Mutational analysis of a minibinder against a bacterial RES domain-containing protein

The target was a bacterial RES domain-containing protein with the sequence: MLVRVWRVVPAGHQAFDGEGTRPFGSRWVPKGLPAIYTSSTLSLAALEFFVHTDPDLLPAHLVAISADVPDDSIVREIALSGLPRTWRKIPAPAELQALGRSWIVAGKTMVLSVPSVVVPVERNYVLNPAHPEFHRIHTGEAQDFSFDPRMWKGKAGGANR

The starting minibinder had the sequence: RENYSEEQLEIAHNKAKAYAKQYGYDMTDDEADEFVDLKVAAGGQSEGLLLIEPVREFVEDLQ

The two are predicted to dock like this:
């Protein structure tokens, strides 16, 4: 069985190789390691992109990329109940990257299921492109994506209105 | 690079220097260009272009 996951990216950054994580790390994966963040739905992927975008620096062209992940590879799941109360803070507590590093080092699964900081009842899926079974994940053709202009209601840079 | 206009790249450069200053570091033009290349042109992880925390990590590595 396959589970479909989604990622929204600038059109020029379609490589699906996790190299964007290496220089700076992310909430769940320390810098120096490749990781691909995907979401359970396209709407969640779009929301994740939106909250991390400086309104002055919105890319002109976005694409949505789907990937089909074997469901038997989604074994490692991090539950909300196991997280520190501060797990949603910015910057994230170091325990989150420790969990991600441990998952990569163990190398047993190519997918880590984590709660979304933005919508905690929903899941993001972190993919390890260095995992030996990564070839079992297949991407679809990239699809043009754009935000509804009403998401920036009132003016450019409409965060907090 | 093709995802952003030259004006946006200049904005990112200037924001990087301004954020570094907030952390007490006077980023050179060359360092700001390197940061923008790593975060913007290399397809920085994932979800768009918020710069303030990546700038903090970048300048910590310089020191």
């Amino acid at each position: 069985m396959l589970v479909r996951v989604w990622r929204v990216v600038p059109a020029g950054h379609q490589a699906f190789d996790g190299e964007g994580t290496r220089p700076f790390g992310s909430r769940w994966v320390p810098k120096g390691l490749p990781a691909i963040y995907t979401s359970s739905t396209l709407s969640l992927a779009a929301l994740e992109f939106f909250v991390h975008t400086d309104p002055d620096l919105l890319p002109a062209h976005l694409v949505a990329i789907s990937a089909d992940v074997p469901d038997d590879s989604i074994v490692r799941e991090i539950a909300l109940s196991g997280l520190p109360r501060t797990w949603r803070k910015i910057p994230a507590p170091a325990e989150l990257q420790a969990l991600g590093r441990s998952w990569i080092v163990a190398g047993k699964t190519m997918v880590l299921s984590v709660p979304s900081v933005v919508v905690p009842v929903e899941r993001n899926y972190v993919l390890n492109p260095a995992h030996p079974e990564f070839h079992r994940i297949h991407t679809g053709e990239a699809q043009d994506f754009s935000f509804d202009p009403r998401m920036w209601k009132g003016k450019a840079g409409g965060a907090n209105r | 690079r093709e995802n952003y206009s030259e004006e946006q790249l200049e904005i990112a450069h200037n924001k990087a220097k301004a954020y570094a200053k907030q952390y007490g570091y006077d980023m050179t033009d060359d360092e700001a260009d390197e940061f923008v290349d790593l975060k913007v042109a290399a397809g920085g992880q994932s979800e768009g272009l918020l710069l303030i925390e990546p700038v903090r990590e970048f300048v910590e590595d310089l020191q």

All structures and effects on binding were computed with a model rather than measured.

The first variant changed the binder's isoleucine 11 to phenylalanine and alanine 12 to leucine in helix 1, and glutamate 53 to tyrosine in helix 3. Ile11 and Ala12 had rested against the target's Leu57, and Glu53 against its Pro91. The mutations were predicted to destabilize the complex greatly, and the starting design remained the baseline. The binder could not be placed reliably, so crowding by the larger side chains was only a possible explanation.

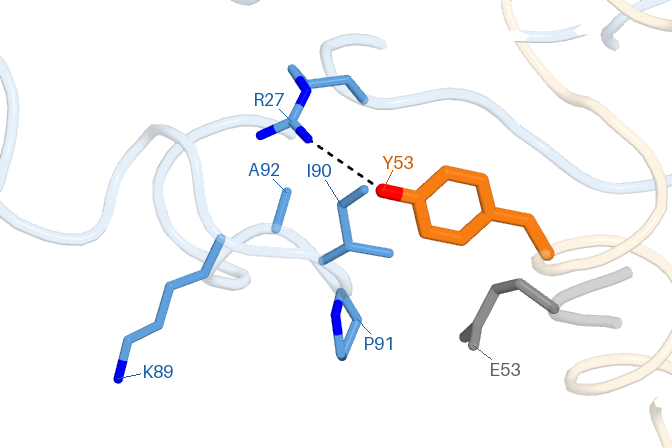
Glutamate 53 to tyrosine near the target's Arg27, Ile90 and Pro91, with the old side chain in gray, the new one in orange and target residues in blue. The close-ups each come from a single predicted structure, whose polar contacts are dashed; the text follows the consensus of the predictions, so the two can differ.

In the binder's loop between helices 2 and 3, the next variant changed serine 46 to asparagine, glutamate 47 to tyrosine and leucine 49 to methionine. Ser46 had grazed the target's Phe49, Glu47 had touched its His52 and sat near its Glu48, and Leu49 had met its Leu57 and the backbone of its Asp54. The modelled interaction got stronger, and this variant became the baseline. Tyr47 hydrogen-bonded to the target's Arg7 and lay against its Val9, Pro10 and His13. Met49 moved its backbone bond to the target's His52, while Asn46 made only light contact. Relief of repulsion between the two glutamates may have helped, although no mutation was tested alone.

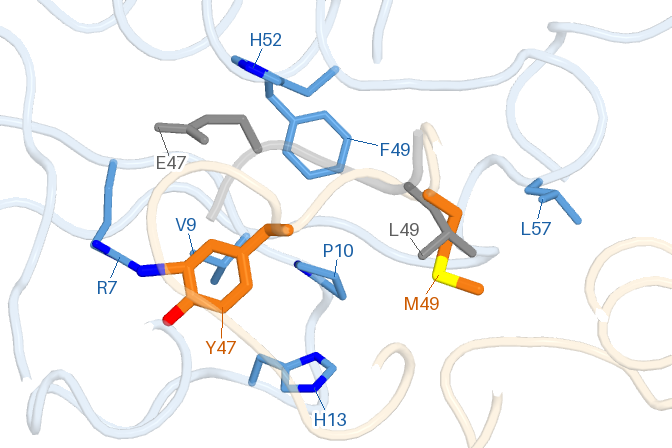
Glutamate 47 to tyrosine and leucine 49 to methionine, with the target's Arg7, Pro10, His13, His52 and Leu57.

Alanine 42 to proline altered a helix 2 residue that had contacted the target's Phe24. The modelled interaction became much weaker. Pro42 only brushed the target's His13, and the binder's Phe35 and Gln8 lost contact with the target's Phe24 and Leu57, respectively. Proline restricts the backbone and lacks an amide hydrogen, so it probably distorted the end of the helix.

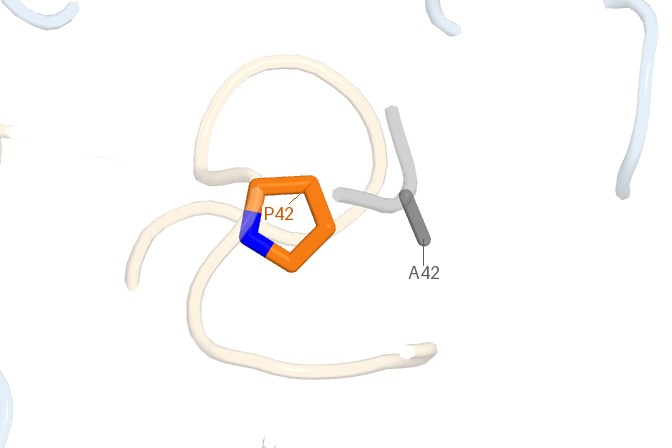
Alanine 42 to proline, with the earlier binder superimposed on the variant's pose.

Another variant combined glutamine 45 to histidine and tyrosine 47 to alanine in the loop with proline 54 to valine in helix 3. Gln45 had touched the target's Tyr37, Tyr47 the patch around its Arg7, and Pro54 its Phe24. This combination was predicted to stabilize the complex and was carried forward. The binder shifted, bringing Ala47 against the target's Ser26 and Tyr37 and into a backbone hydrogen bond with its Arg27. His45 met the target's Pro10 and Phe49, Val54 stayed on its Phe24, and the binder's Leu50 reached its Ile90, while some contact with its Leu57 was lost. The smaller residue at 47 may have let the loop settle differently, but the three effects could not be separated.

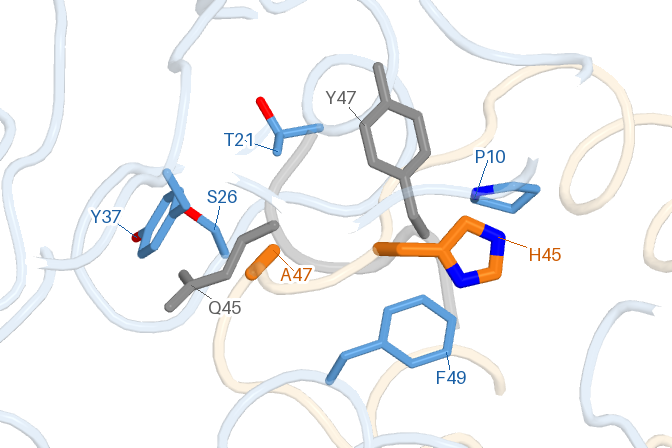
Tyrosine 47 to alanine and glutamine 45 to histidine, overlaid in the variant's pose with the target's Pro10, Ser26, Tyr37 and Phe49.

Glycine 44 to tyrosine added a side chain where the binder's loop had formed a backbone hydrogen bond with the target's Gly20. A large destabilization was predicted. Tyr44 lay on the target's Phe24 and bonded to the backbone of its Asp54, but the binder's Phe35 and Leu38 came away from Phe24. The new ring appeared to displace helix 2 from its hydrophobic partner.

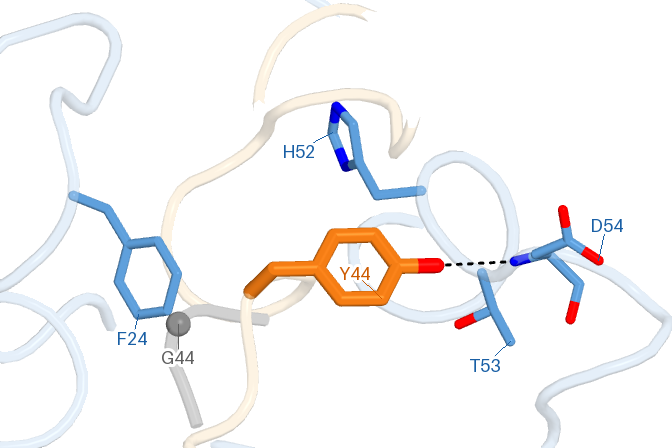
Glycine 44 to tyrosine, overlaid in the variant's pose with the target's Phe24, His52, Thr53 and Asp54.

Near the binder's N terminus, asparagine 3 to glutamine lengthened a loop residue that had touched the target's Pro10 and hydrogen-bonded to its Gly12, His13 and Ala60. The modelled interaction strengthened, and the mutation joined the baseline. Gln3 kept these contacts except the one to Gly12. Elsewhere, the binder's Gln8 and Gly43 gained hydrogen bonds to the target's Asp56 and His13, respectively, and the binder's Arg56 reached the target's Pro91. The benefit may therefore have come from small adjustments across the interface.

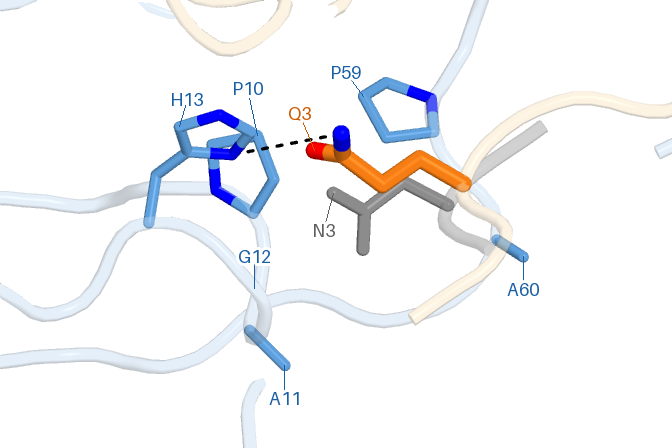
Asparagine 3 to glutamine, with the target's Pro10, Gly12, His13 and Ala60.

Glycine 44 to tyrosine was then tested in this baseline, where Gly44 had no consistent contact with the target. The modelled interaction was far weaker. Tyr44 again occupied the target's Phe24 at the expense of the binder's Phe35 and Leu38. Glycine thus seemed useful even without contacts of its own, perhaps for its small size or backbone flexibility.

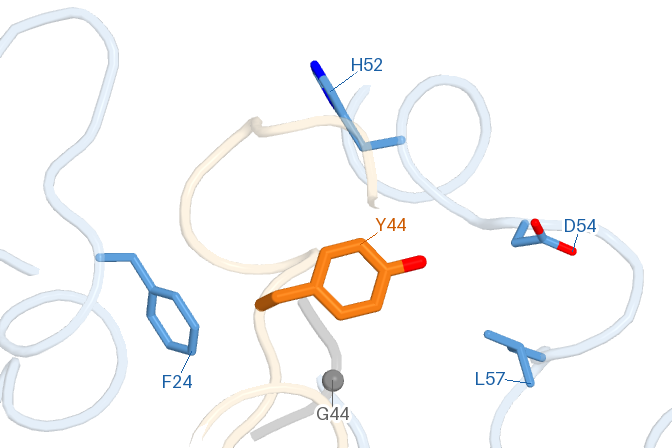
Glycine 44 to tyrosine, overlaid in the variant's pose with the target's Phe24, His52, Asp54 and Leu57.

Asparagine 46 to glycine removed a loop side chain that had hydrogen-bonded to the backbone of the target's His52. The mutation was predicted to destabilize the complex severely. Gly46 scarcely reached His52, and although the binder's Gln3 gained contacts, its Ile11 left the target's Leu57 and its Phe35 and Leu38 left the target's Phe24. The asparagine probably held the loop in a shape that supported the neighboring helices.

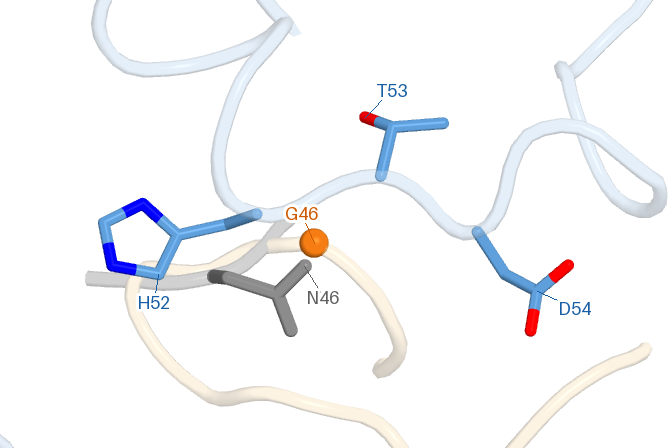
Asparagine 46 to glycine, with the target's His52, Thr53 and Asp54.

The following variant changed glutamate 2 to aspartate, phenylalanine 35 to tyrosine and phenylalanine 58 to tyrosine. Glu2 had lightly touched the target's Ala60, while the phenylalanines, in helices 2 and 3, had both contacted its Phe24. The modelled interaction weakened sharply. Tyr35 only grazed Phe24, and Asp2 and Tyr58 made no lasting contact. Added hydroxyl groups may have disturbed this nonpolar cluster, but the variant did not reveal which mutation mattered.

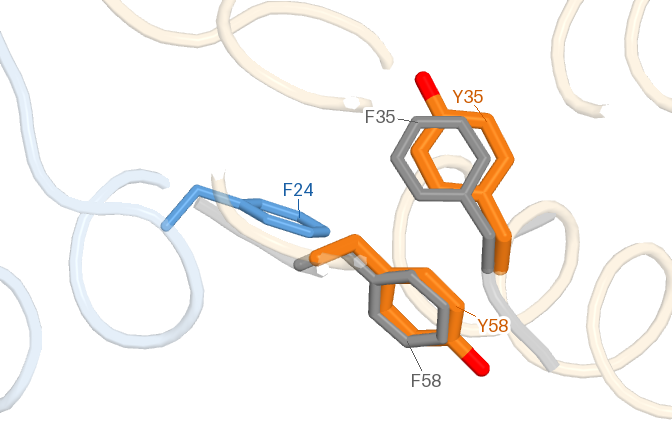
Phenylalanine 35 to tyrosine and phenylalanine 58 to tyrosine, with the target's Phe24.

Alanine 42 to leucine, histidine 45 to valine and glutamate 53 to glutamine were introduced together. Ala42 had sat against the target's Gly20 and Pro23, and His45 had by now formed a hydrogen bond to its Arg7. Glu53 had lain along the target's Ile90 and Pro91 and bonded to the backbone of its Ala92. The complex was predicted to be much less stable. Leu42 made only a backbone bond to the target's His13, Val45 skimmed its His52, and Gln53 retained just its Ile90. Lost hydrogen bonds at 45 and 53 and extra bulk at 42 were all plausible contributors.

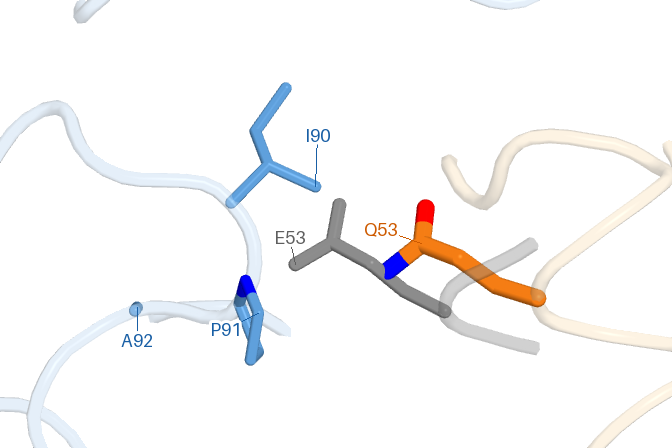
Glutamate 53 to glutamine, with the target's Ile90, Pro91 and Ala92.

A further variant changed alanine 42 to leucine, glycine 44 to leucine and histidine 45 to glutamine. In the baseline, Ala42 touched the target's Gly20 and Pro23, His45 bonded to its Arg7, and Gly44 had no regular partner. These mutations greatly weakened the modelled interaction. Leu42 contacted the target's Pro23 and Phe24, Leu44 its Gly20 and Gln45 its Phe49, but the binder's Gly48 lost its backbone bond to the target's Arg27. The new contacts apparently did not compensate for the loop's lost hydrogen bonds.

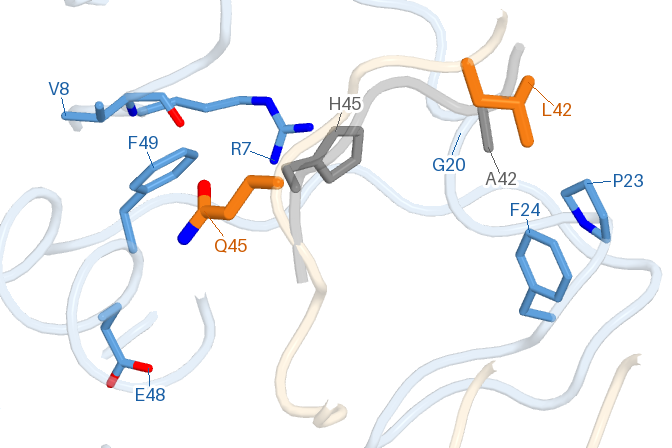
Alanine 42 to leucine and histidine 45 to glutamine, with the target's Arg7, Gly20, Pro23, Phe24 and Phe49.

Next came lysine 15 to glycine in helix 1, histidine 45 to tyrosine in the loop and arginine 56 to glutamate in helix 3. Lys15 had formed salt bridges with the target's Asp54 and Asp56, His45 had bonded to its Arg7, and Arg56 had touched its Pro91. The prediction was a large destabilization, with no dependable placement of the binder. Losing the salt bridges and putting a flexible glycine in a helix could both have contributed, but there were no contacts to confirm this.

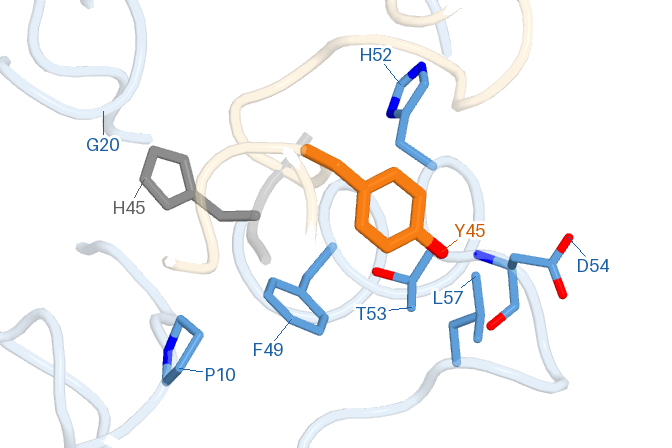
Histidine 45 to tyrosine, with the variant superimposed on the baseline's pose near the target's Pro10, Gly20, Phe49 and His52.

Histidine 45 to phenylalanine, tested alone, replaced the ring that had bonded to the target's Arg7 with a nonpolar one. The modelled interaction got weaker. Phe45 lay against the target's Leu57 instead, and the binder's Ala41 and Gly43 lost their backbone bonds to the target's His13. Histidine's smaller, polar ring probably positioned this stretch of the binder more favorably.

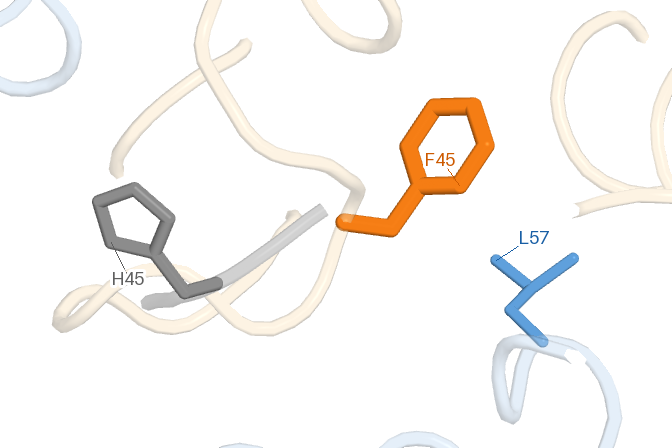
Histidine 45 to phenylalanine, overlaid in the variant's pose with the target's Leu57.

Lysine 39 to tyrosine altered a helix 2 residue that had leaned on the target's Phe24. The mutation was predicted to stabilize the complex and was kept in the baseline. Tyr39 also contacted Phe24, and the binder's Gln3 gained contacts with the target's Pro59, Ala60 and His61, although the binder's Val40 lost a backbone bond to the target's His13. An aromatic ring likely suited the nonpolar face of Phe24 better than a flexible, charged lysine did.

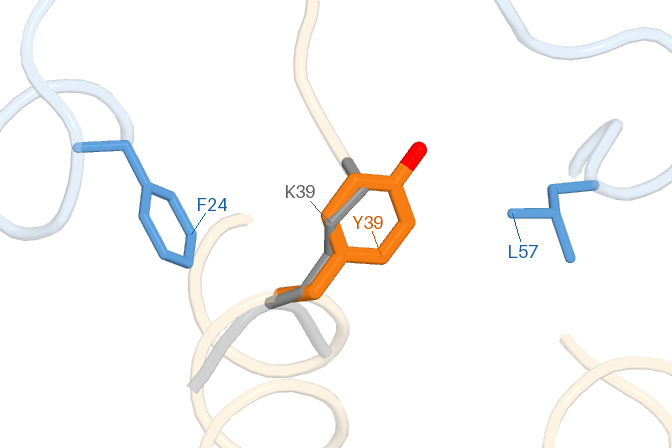
Lysine 39 to tyrosine, with the target's Phe24 and Leu57.

Phenylalanine 58 to tyrosine was examined by itself, at a helix 3 position that had touched the target's Phe24. The predicted stability was essentially unchanged, and the baseline kept Phe58. Tyr58 maintained the contact, though the binder's Tyr39 left Phe24 and its Glu60 lost a salt bridge to the target's Lys31. This tolerance suggested that the earlier loss involving Tyr58 owed more to Tyr35, Asp2 or the combination, although the baseline had since changed.

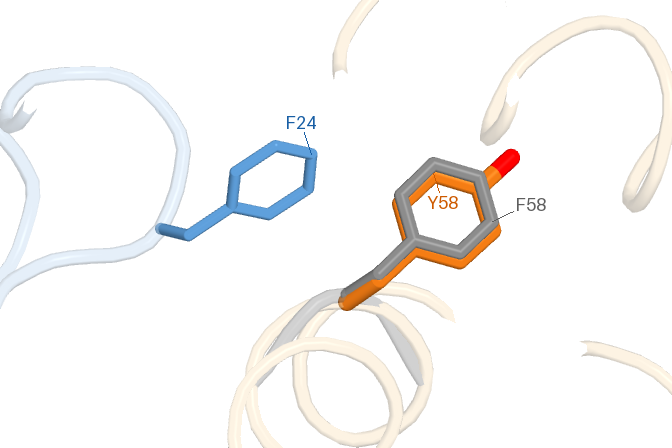
Phenylalanine 58 to tyrosine, with the target's Phe24.

Alanine 42 to serine was combined with leucine 51 to lysine and glutamate 57 to methionine, the latter two in helix 3. Ala42 had contacted the target's Gly20 and Leu51 its Asp54, while Glu57 had touched its Phe24 and formed a salt bridge and a backbone bond with its Lys31. The modelled interaction became far weaker. Ser42 met the target's Pro23 and Phe24, and Lys51 only brushed its His52. Met57 still touched both former partners but could not form the salt bridge, and the binder's Gln3 lost its recent gains. The lost charge pair and the added polarity at 42 and 51 may each have played a part.

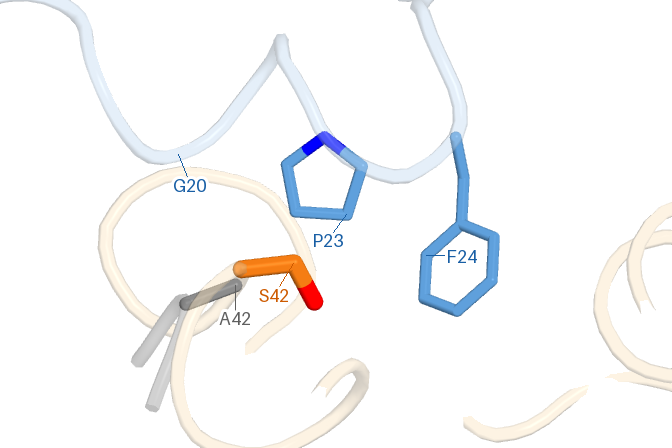
Alanine 42 to serine, with the target's Gly20, Pro23 and Phe24.

Another variant changed histidine 45 to phenylalanine, valine 54 to methionine and glutamate 57 to tyrosine. In this baseline, His45 rested on the target's Ser26, Val54 on its Phe24, and Glu57 engaged its Phe24 and Lys31. The mutations were predicted to destabilize the complex. Phe45 contacted the target's Glu48, Phe49 and His52, and Met54 stayed on its Phe24, but Tyr57 made only glancing contacts. Both the missing salt bridge and Phe45, already unfavorable alone, were likely contributors.

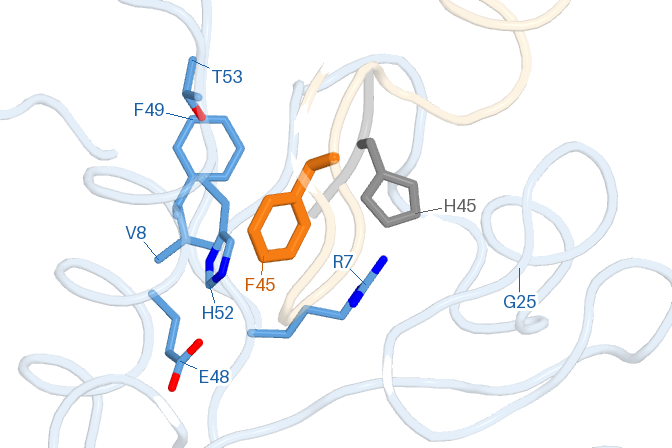
Histidine 45 to phenylalanine, with the target's Arg7, Glu48, Phe49 and His52.

The best design was the baseline established by lysine 39 to tyrosine, and it was predicted to form a far more stable complex than the starting design. It carried the new residues Gln3, Tyr39, His45, Asn46, Ala47, Met49 and Val54, giving the sequence: REQYSEEQLEIAHNKAKAYAKQYGYDMTDDEADEFVDLYVAAGGHNAGMLLIEVVREFVEDLQ

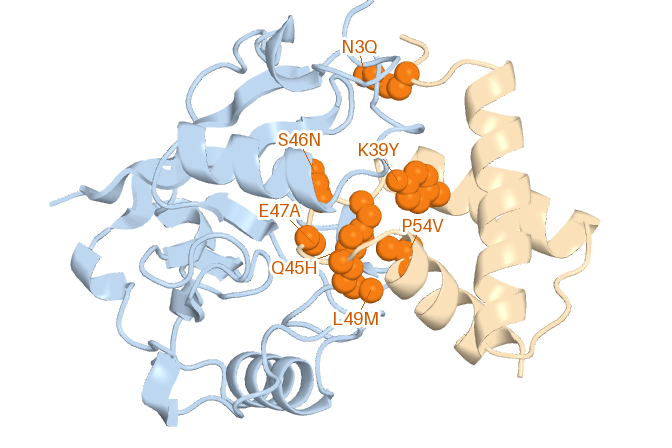
The final complex, with the target in pale blue, the binder in pale orange and side chains that differ from the start as orange spheres.

Overall, the predictions favored a binder that surrounded the target's Phe24 with aromatic and aliphatic side chains, here Phe35, Leu38, Tyr39, Val54 and Phe58, with tyrosine tolerated at 58. The binder's Tyr4, Ile11 and Ala12 covered the target's Leu57, and the binder's Gln3 and Glu53 supplied polar groups for the target's backbone around Ala60 and Ala92, respectively. Complementary charges completed the interface: the binder's Lys15 faced the target's Asp54 and Asp56, and the binder's Glu57, Glu60 and Asp61 faced the target's Lys31.

At the end of helix 2 and in the following loop, the predictions favored small residues at binder positions 42 and 44, histidine at 45 and asparagine at 46, with Ala47 lying close enough for backbone bonding to the target's Arg27. Single mutations argued against proline at 42, tyrosine at 44, phenylalanine at 45 and glycine at 46. Combined mutations argued, less conclusively, against enlarging positions 11, 12 and 42, adding a hydroxyl at 35, or removing the charges at 15, 53 and 57.